The starting design is a nanobody, modelled against a carboxypeptidase regulatory-like domain-containing protein from Bremerella. Every structure and every effect on binding described here comes from computation, not from experiment.

Target sequence: MLNRPVESCLGLTKSAGTLLLLMSLVAAAGCGNENESIVRGKVTYQGKNLTGGTILFNPIDETQPSAHAAIHSDGSYEIKAIAGENKVIINWYSEVDPTLEPGDPGYTIPKPLIPSKYSNIDTTPLVRTVEKQETVIDFALD

Starting nanobody: DVQLQESGGGLVQAGGSLRLSCAASGSILDFFLVGWWRQAPGKEREFVARIDVNLKTYLADSVKGRFTISIDSAENTLALQMNRLKPEDTAVYYCFAFRDSDYWGQGTQVTVSS

Here is the predicted structure of the unmutated complex.
Amino acid sequence: MLNRPVESCLGLTKSAGTLLLLMSLVAAAGCGNENESIVRGKVTYQGKNLTGGTILFNPIDETQPSAHAAIHSDGSYEIKAIAGENKVIINWYSEVDPTLEPGDPGYTIPKPLIPSKYSNIDTTPLVRTVEKQETVIDFALD
Amino acid sequence: DVQLQESGGGLVQAGGSLRLSCAASGSILDFFLVGWWRQAPGKEREFVARIDVNLKTYLADSVKGRFTISIDSAENTLALQMNRLKPEDTAVYYCFAFRDSDYWGQGTQVTVSS
């Protein structure tokens, strides 16, 4: 167990990108939850990539923390989630003019762009097992 | 009924850092906007930073590059990391959230000494 260095948590800075190939030997166990695993994937709705929104992984094991991440404009996401079975929630809302505040003329309430069942922990049909090693998990919503 | 409670304010020397937290009585991820505003004595309240429901962030020009706003879903808190603080950052900082109405915290004092 190495990875003592506080910098091992910081070794993912911009200047460390090139060094990542040279420093791939540095383990990061001391910087996070030992059960964490990196999950990457794409989210689509009715065959089209989401262009924003959020994804949350909620472990079935109630002693472990949930994790969340933004979904990028190409529909991709990356998240550090707890290995094991997770319920997954996905939110995607219409964008609001960022120069307006609630109460301003022209401000509109964000509207859901996907069925609400995906956005509620009690109704989500999305359950996935997160493996200990880095994995790819895609979501195709209808 | 939504309640917001700020913490983490205090006195710091110029160039220093502080981290503010805001705890919410409901899920912090359920708001359409969450953010920070501040008010210095004798001045109007001004926008500092916010996160929208899609997790996009917006910062005032005066704090870009120095402040970072984030949500900790495990702790259900909104955070403001303030680095390279300047005396002009001295203010009461308010947590703000919007869903069906505006919700404001009571504020936390940040004082930056030269």

Residues are numbered sequentially along each chain, with no antibody numbering scheme. The binder's L55, I71 and S73 lie against the target's strands around H68. Its F32, V53 and N54 gather at the target's loop residue Y93, while L33, W37, R50, Y58 and F98 meet the loop stretch from the target's P98 to I109. All substitutions are in the binder, and each design is made from the parent sequence, the best one up to that point.

Q: What is the predicted net effect on binding of F32L/L55F/Y58F?

A: A large loss. In the parent, CDR1's F32 rests on the target's Y93, I109 and P110, while in CDR2, L55 lies on the target's strands and Y58 on its P98. The variant cannot be placed reliably, so its contacts are unknown and no single substitution can be blamed.

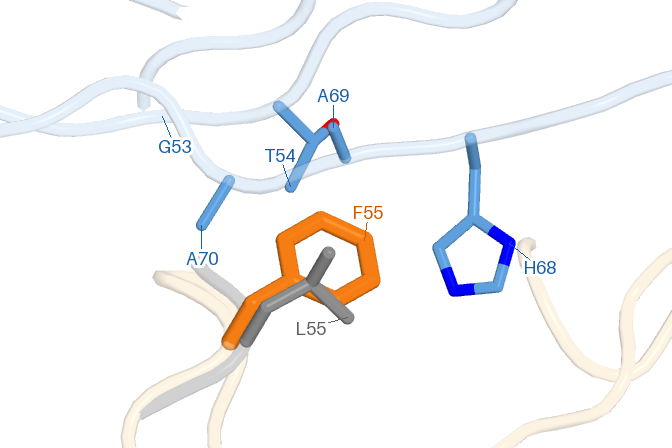
L55F, laid onto the earlier design's pose near target T54, H68 and A70, with the old side chain gray, the new one orange and target residues blue. Dashes in these pictures mark polar contacts in a single prediction; the text counts only contacts that most of the models share.

Q: Does D52N reduce the binder's predicted affinity?

A: No, it raises it greatly. D52, in CDR2, has no steady partner, and N52 only grazes the target's E95. However, binder N54 gains a hydrogen bond to E95, Y58 reaches target T99, and S73 bonds to the backbone of target H68. Removing a negative charge near a glutamate probably lets the loop settle. This design becomes the parent sequence.

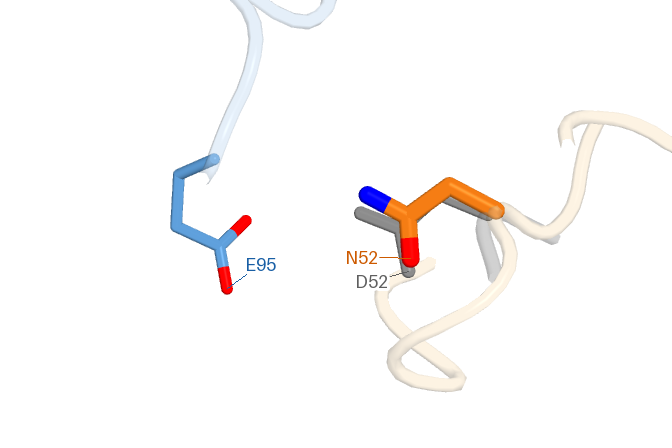
D52N beside target E95.

Q: Following Y58H, how does the binder compare with the parent sequence?

A: It is predicted to bind comparably. Histidine lies against the target's P98 and T99 as tyrosine does, so a smaller ring seems sufficient. Binder A74 picks up target P65, while binder N54 loses its packing against Y93. The parent is kept.

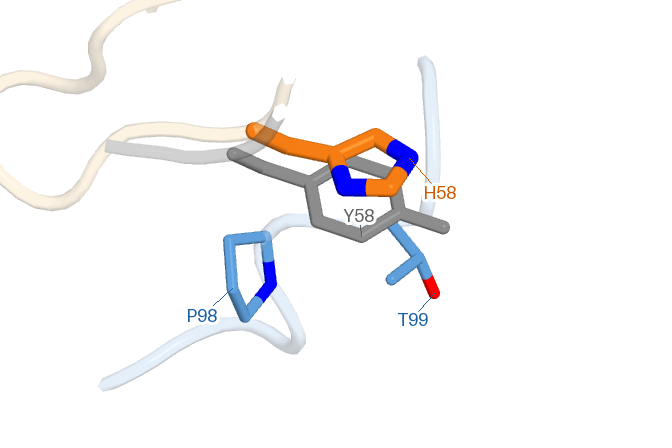
Y58H with target P98 and T99.

Q: Would swapping the parent sequence for the R50F variant improve our hit?

A: No, the prediction is a major setback. In the parent, CDR2's R50 hydrogen-bonds to the backbone of target P98 and forms a salt bridge with target E101. Phenylalanine can do neither, which plausibly explains why the model finds no convincing pose. R50 stays.

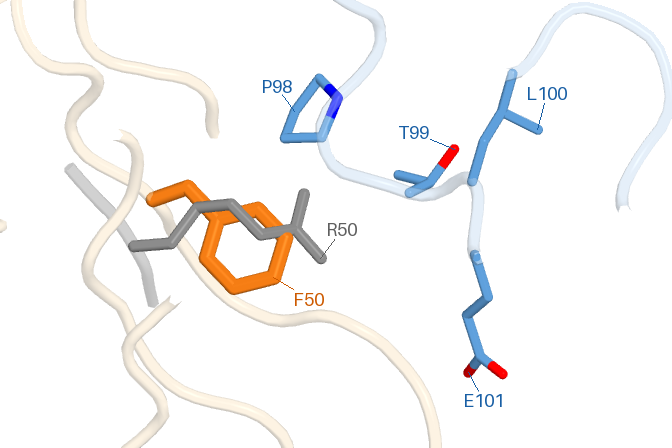
R50F beside target P98 through E101.

Q: What happens to predicted binding when the parent is altered by L29F?

A: There is a net gain. Leucine at this CDR1 position reaches only the target's H68, whereas phenylalanine also covers its T54 and L56. Binder N52 now hydrogen-bonds to target E95, and V53 gains a backbone bond to target T54 and contact with N91. The broader ring appears to fill the strand surface better. L29F is carried forward.

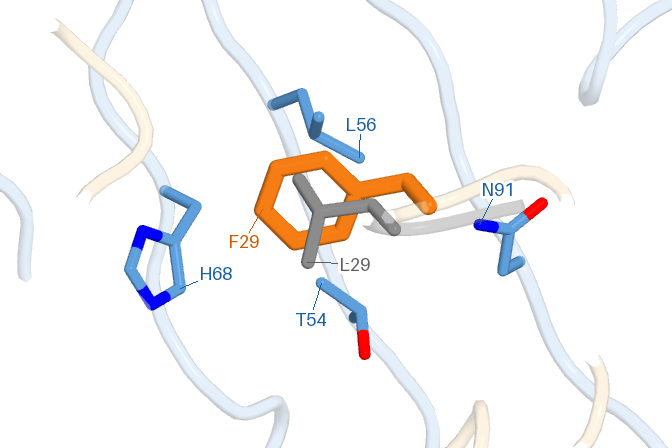
L29F with target T54, L56, H68 and N91.

Q: Does F29L/N52D/Y58H lower the modelled affinity?

A: Yes, sharply. L29 retreats to target H68 alone, D52 puts a negative charge beside target E95 in place of a hydrogen bond, and H58 hardly reaches target P98. Binder V53 also loses its hold on target T54 and N91. Since Y58H alone was neutral, undoing the two earlier gains is the likely cause. The parent is unchanged.

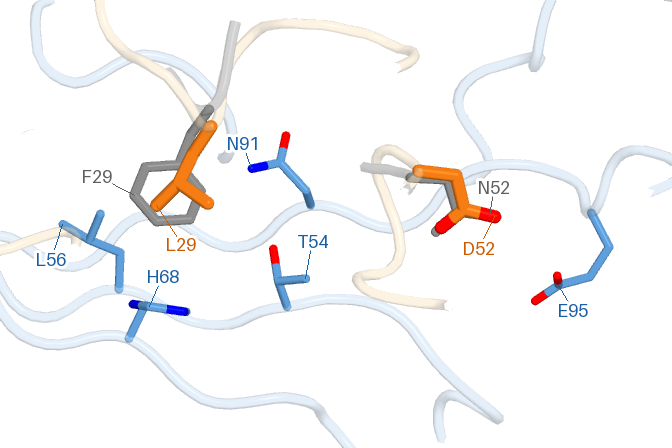
F29L and N52D with target T54, L56, H68, N91 and E95.

Q: With L33Y, how does the binder measure up to its parent?

A: It is predicted to bind worse. The CDR1 leucine sits against the target's P102, while tyrosine meets the target's Y107 instead. Binder F29 loses target T54, and binder N54 loses packing against Y93 and E95, suggesting that the larger side chain shifts the fit elsewhere. L33 is retained.

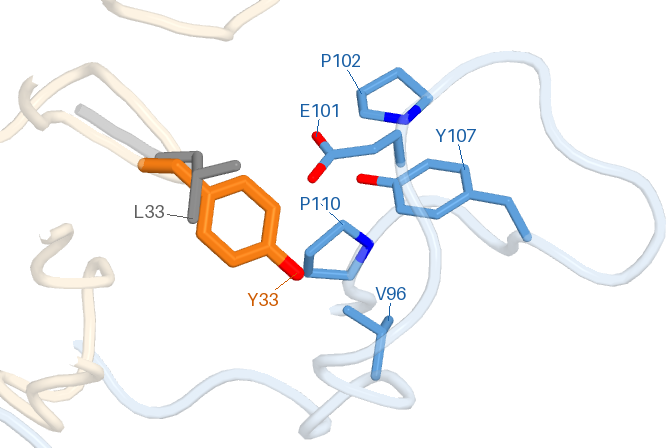
L33Y among target E101, P102, Y107 and P110.

Q: Would the F98M variant make a better hit than the parent?

A: No, it is a large predicted setback. In CDR3, F98 contacts the target's P102, Y107 and I109. Methionine keeps P102 and Y107 but misses I109, and farther away the binder's N52 loses its bond to E95 and V53 loses N91. A flexible chain may brace this loop less well than a flat ring. F98 remains.

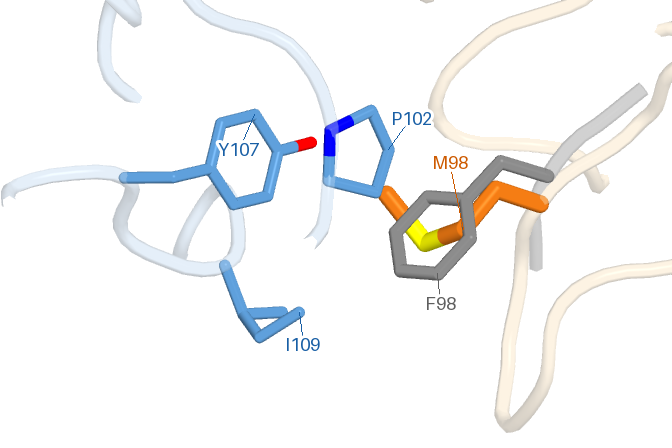
F98M with target P102, Y107 and I109.

Q: What is the computed net effect of F32V/N52H/V53L?

A: A large loss. These substitutions shrink the ring that meets target Y93, I109 and P110, replace the amide bonded to target E95, and lengthen the side chain against target N91 and Y93. No trustworthy pose emerges, so their effects cannot be separated. None is kept.

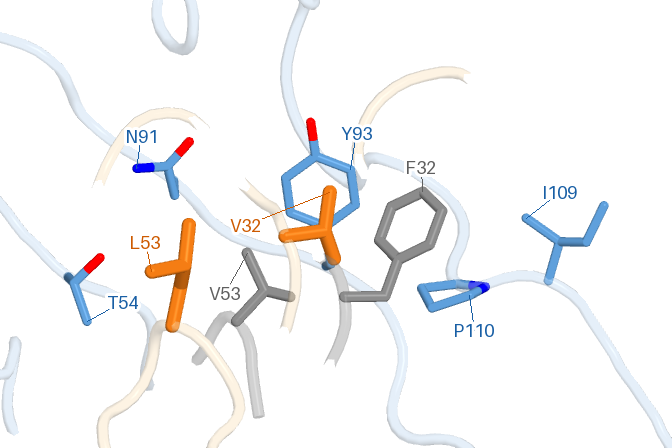
V53L and F32V near target N91, Y93, I109 and P110.

Q: Does K56T weaken the predicted affinity?

A: No, it leaves it about as is. In this parent, CDR2's K56 only brushes the target's E95, and threonine makes a hydrogen bond to it. Trading a loose charge attraction for a short polar contact seems an even exchange. K56 stays.

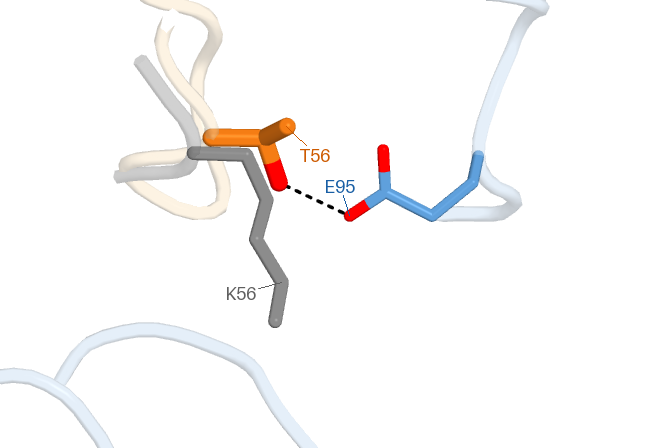
K56T beside target E95.

Q: Following F98Y, how does binding compare with the parent's?

A: It is expected to be comparable. Tyrosine keeps the target's P102 and Y107 but loses I109, just as methionine did. The I109 contact alone therefore cannot explain methionine's large loss, and the aromatic ring is more likely what matters. The parent is kept.

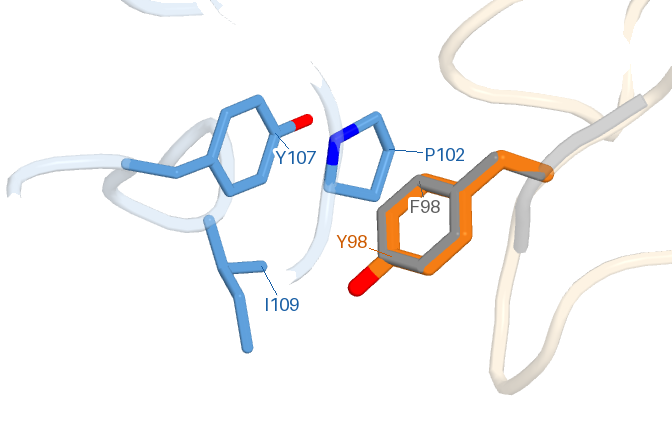
F98Y with target P102, Y107 and I109.

Q: Would exchanging the parent for the K56N variant improve our hit?

A: No, it is predicted to be a lateral change. Like threonine, asparagine turns lysine's faint contact with target E95 into a hydrogen bond. Binder R50 also adds a bond to the backbone of target L100. Position 56 appears to accept various polar side chains, and the parent stands.

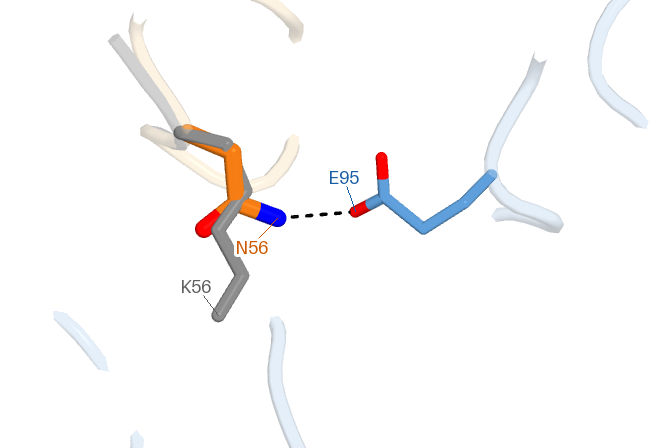
K56N beside target E95.

Q: What net effect on binding is predicted for L33Y/V53I/F96E?

A: A net gain. I53 keeps valine's backbone bond to target T54 and its contacts with N91 and Y93. Y33 only skims the target's E101, P102 and Y107. In CDR3, E96 replaces a phenylalanine that grazed P102 and brings a like charge near E101. Binder Y58 gains a hydrogen bond to E95, but R50 loses its bond to target P98 and binder F98 loses Y107.

These contacts do not explain the improvement. L33Y alone was unfavorable, so the benefit presumably comes from the other substitutions or from the combination. All three enter the parent sequence.

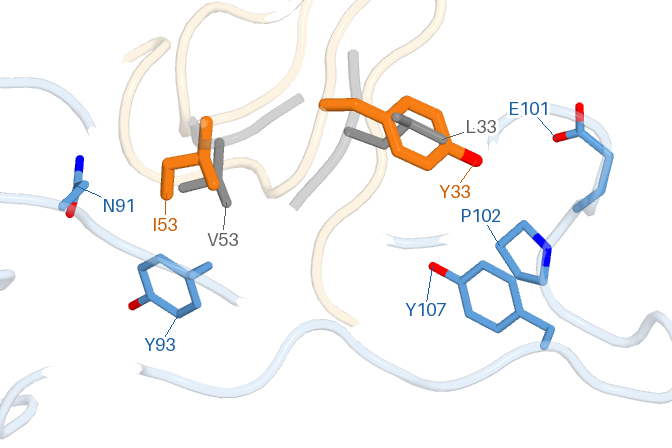
V53I and L33Y with target N91, Y93, E101, P102 and Y107.

Q: Does F29Y reduce the computed affinity?

A: Yes, greatly. Tyrosine hydrogen-bonds to the target's H68 but gives up its L56. The binder's R50 loses its salt bridge to E101, N52 its bond to E95, and F32 its contact with I109. New links, including one from binder R45 to E101, do not compensate. The hydroxyl probably fits poorly here and displaces the binder. F29 stays.

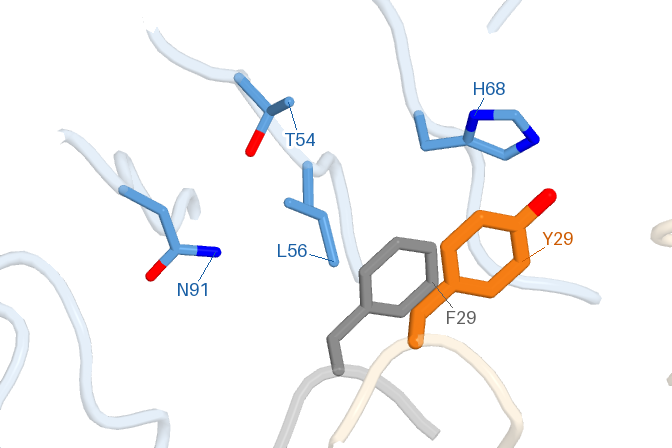
F29Y with target T54, L56, H68 and N91.

Q: How does the binder carrying F32A compare with the parent sequence?

A: It is predicted to bind far worse. Alanine still touches the target's Y93 and P110 but cannot reach I109. Binder R45 replaces R50 as the partner of target E101, and binder S73 loses target A67 and the H68 backbone. The large ring seems to hold the binder in register, and it is retained.

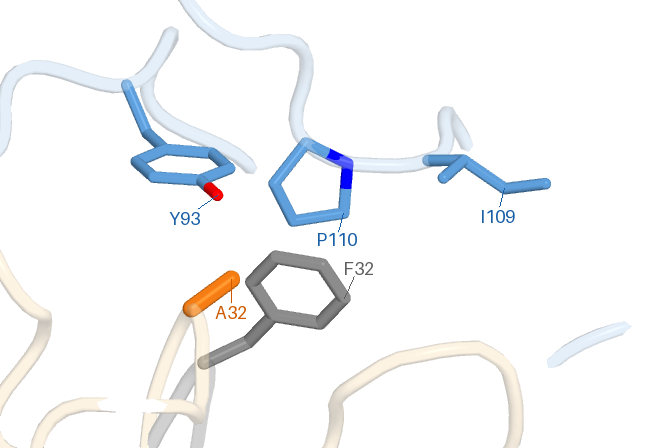
F32A with target Y93, I109 and P110.

Q: Would moving to the F29E/F32Y/I53F variant improve our hit?

A: No, a severe setback is predicted. The design puts a charge where the binder met target L56 and H68, adds a hydroxyl to the ring by I109 and P110, and brings a bulky ring to the site by N91 and Y93. Any of these could disturb the fit, but without a dependable pose the cause is unresolved. The parent is kept.

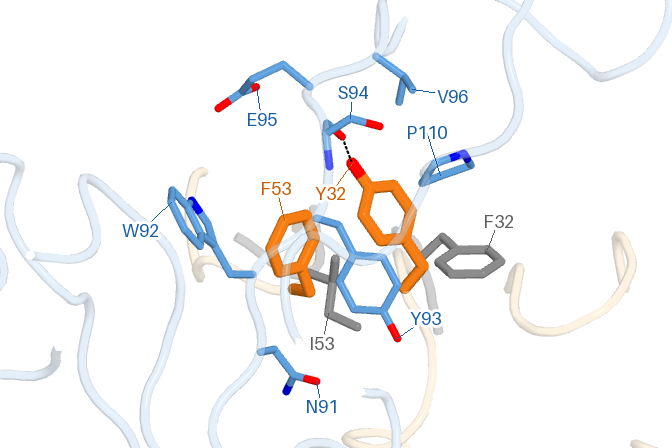
I53F and F32Y near target N91 through V96 and P110.

Q: What is the net effect on modelled binding of Y58D?

A: Essentially none. Aspartate loses tyrosine's hydrogen bond to target E95 and makes only slight contact with target P98. Together with the histidine result, this suggests that position 58 contributes little. Unlike at position 52, an acid is tolerated here. Y58 stays.

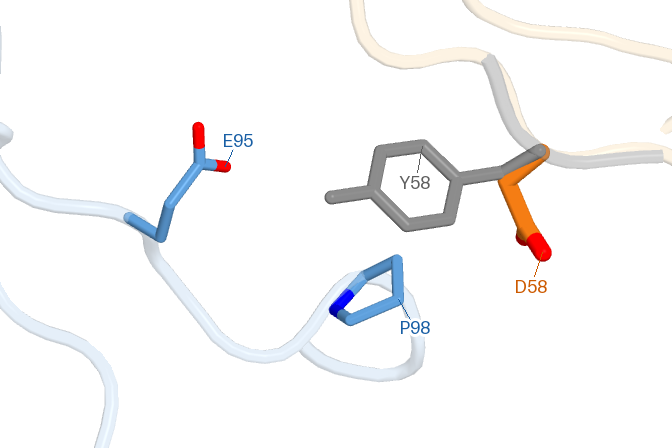
Y58D with target E95 and P98.

The best design overall carries L29F/L33Y/D52N/V53I/F96E. It has a confidently modelled interface and is predicted to bind far better than the starting nanobody.

Final sequence: DVQLQESGGGLVQAGGSLRLSCAASGSIFDFFYVGWWRQAPGKEREFVARININLKTYLADSVKGRFTISIDSAENTLALQMNRLKPEDTAVYYCEAFRDSDYWGQGTQVTVSS

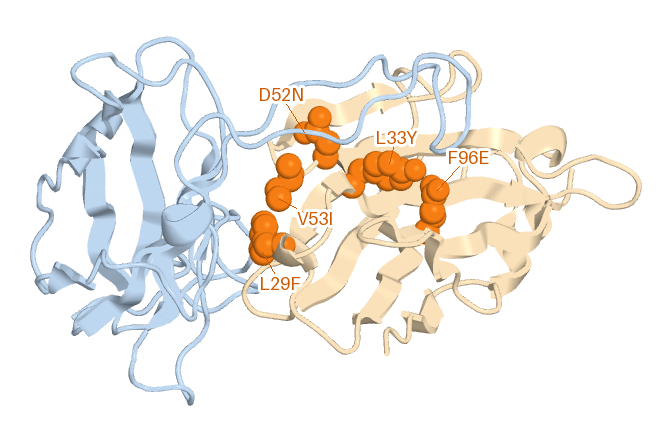
The whole final complex, with the target pale blue, the binder pale orange and side chains that differ from the start as orange spheres.

The predictions favor aromatic rings at three binder positions: phenylalanine at 29 against the target's L56 and H68, phenylalanine at 32 against its Y93, I109 and P110, and phenylalanine or tyrosine at 98 by its P102. For the target's acidic loop, they favor a neutral asparagine at 52 beside E95 and arginine at 50 to pair with E101. A branched hydrophobic residue at 53 sits against the target's N91 and Y93. The binder's N54, L55, I71 and S73 also line the interface, though none was tested alone. Positions 56 and 58 tolerate the polar replacements tried on their own.

The predictions disfavor an acid at 52, tyrosine or the smaller leucine at 29, alanine at 32, phenylalanine at 50, methionine at 98, and tyrosine at 33 without accompanying changes. An added hydrogen bond is no guarantee of better predicted binding, and it counts for little if the surrounding fit is lost.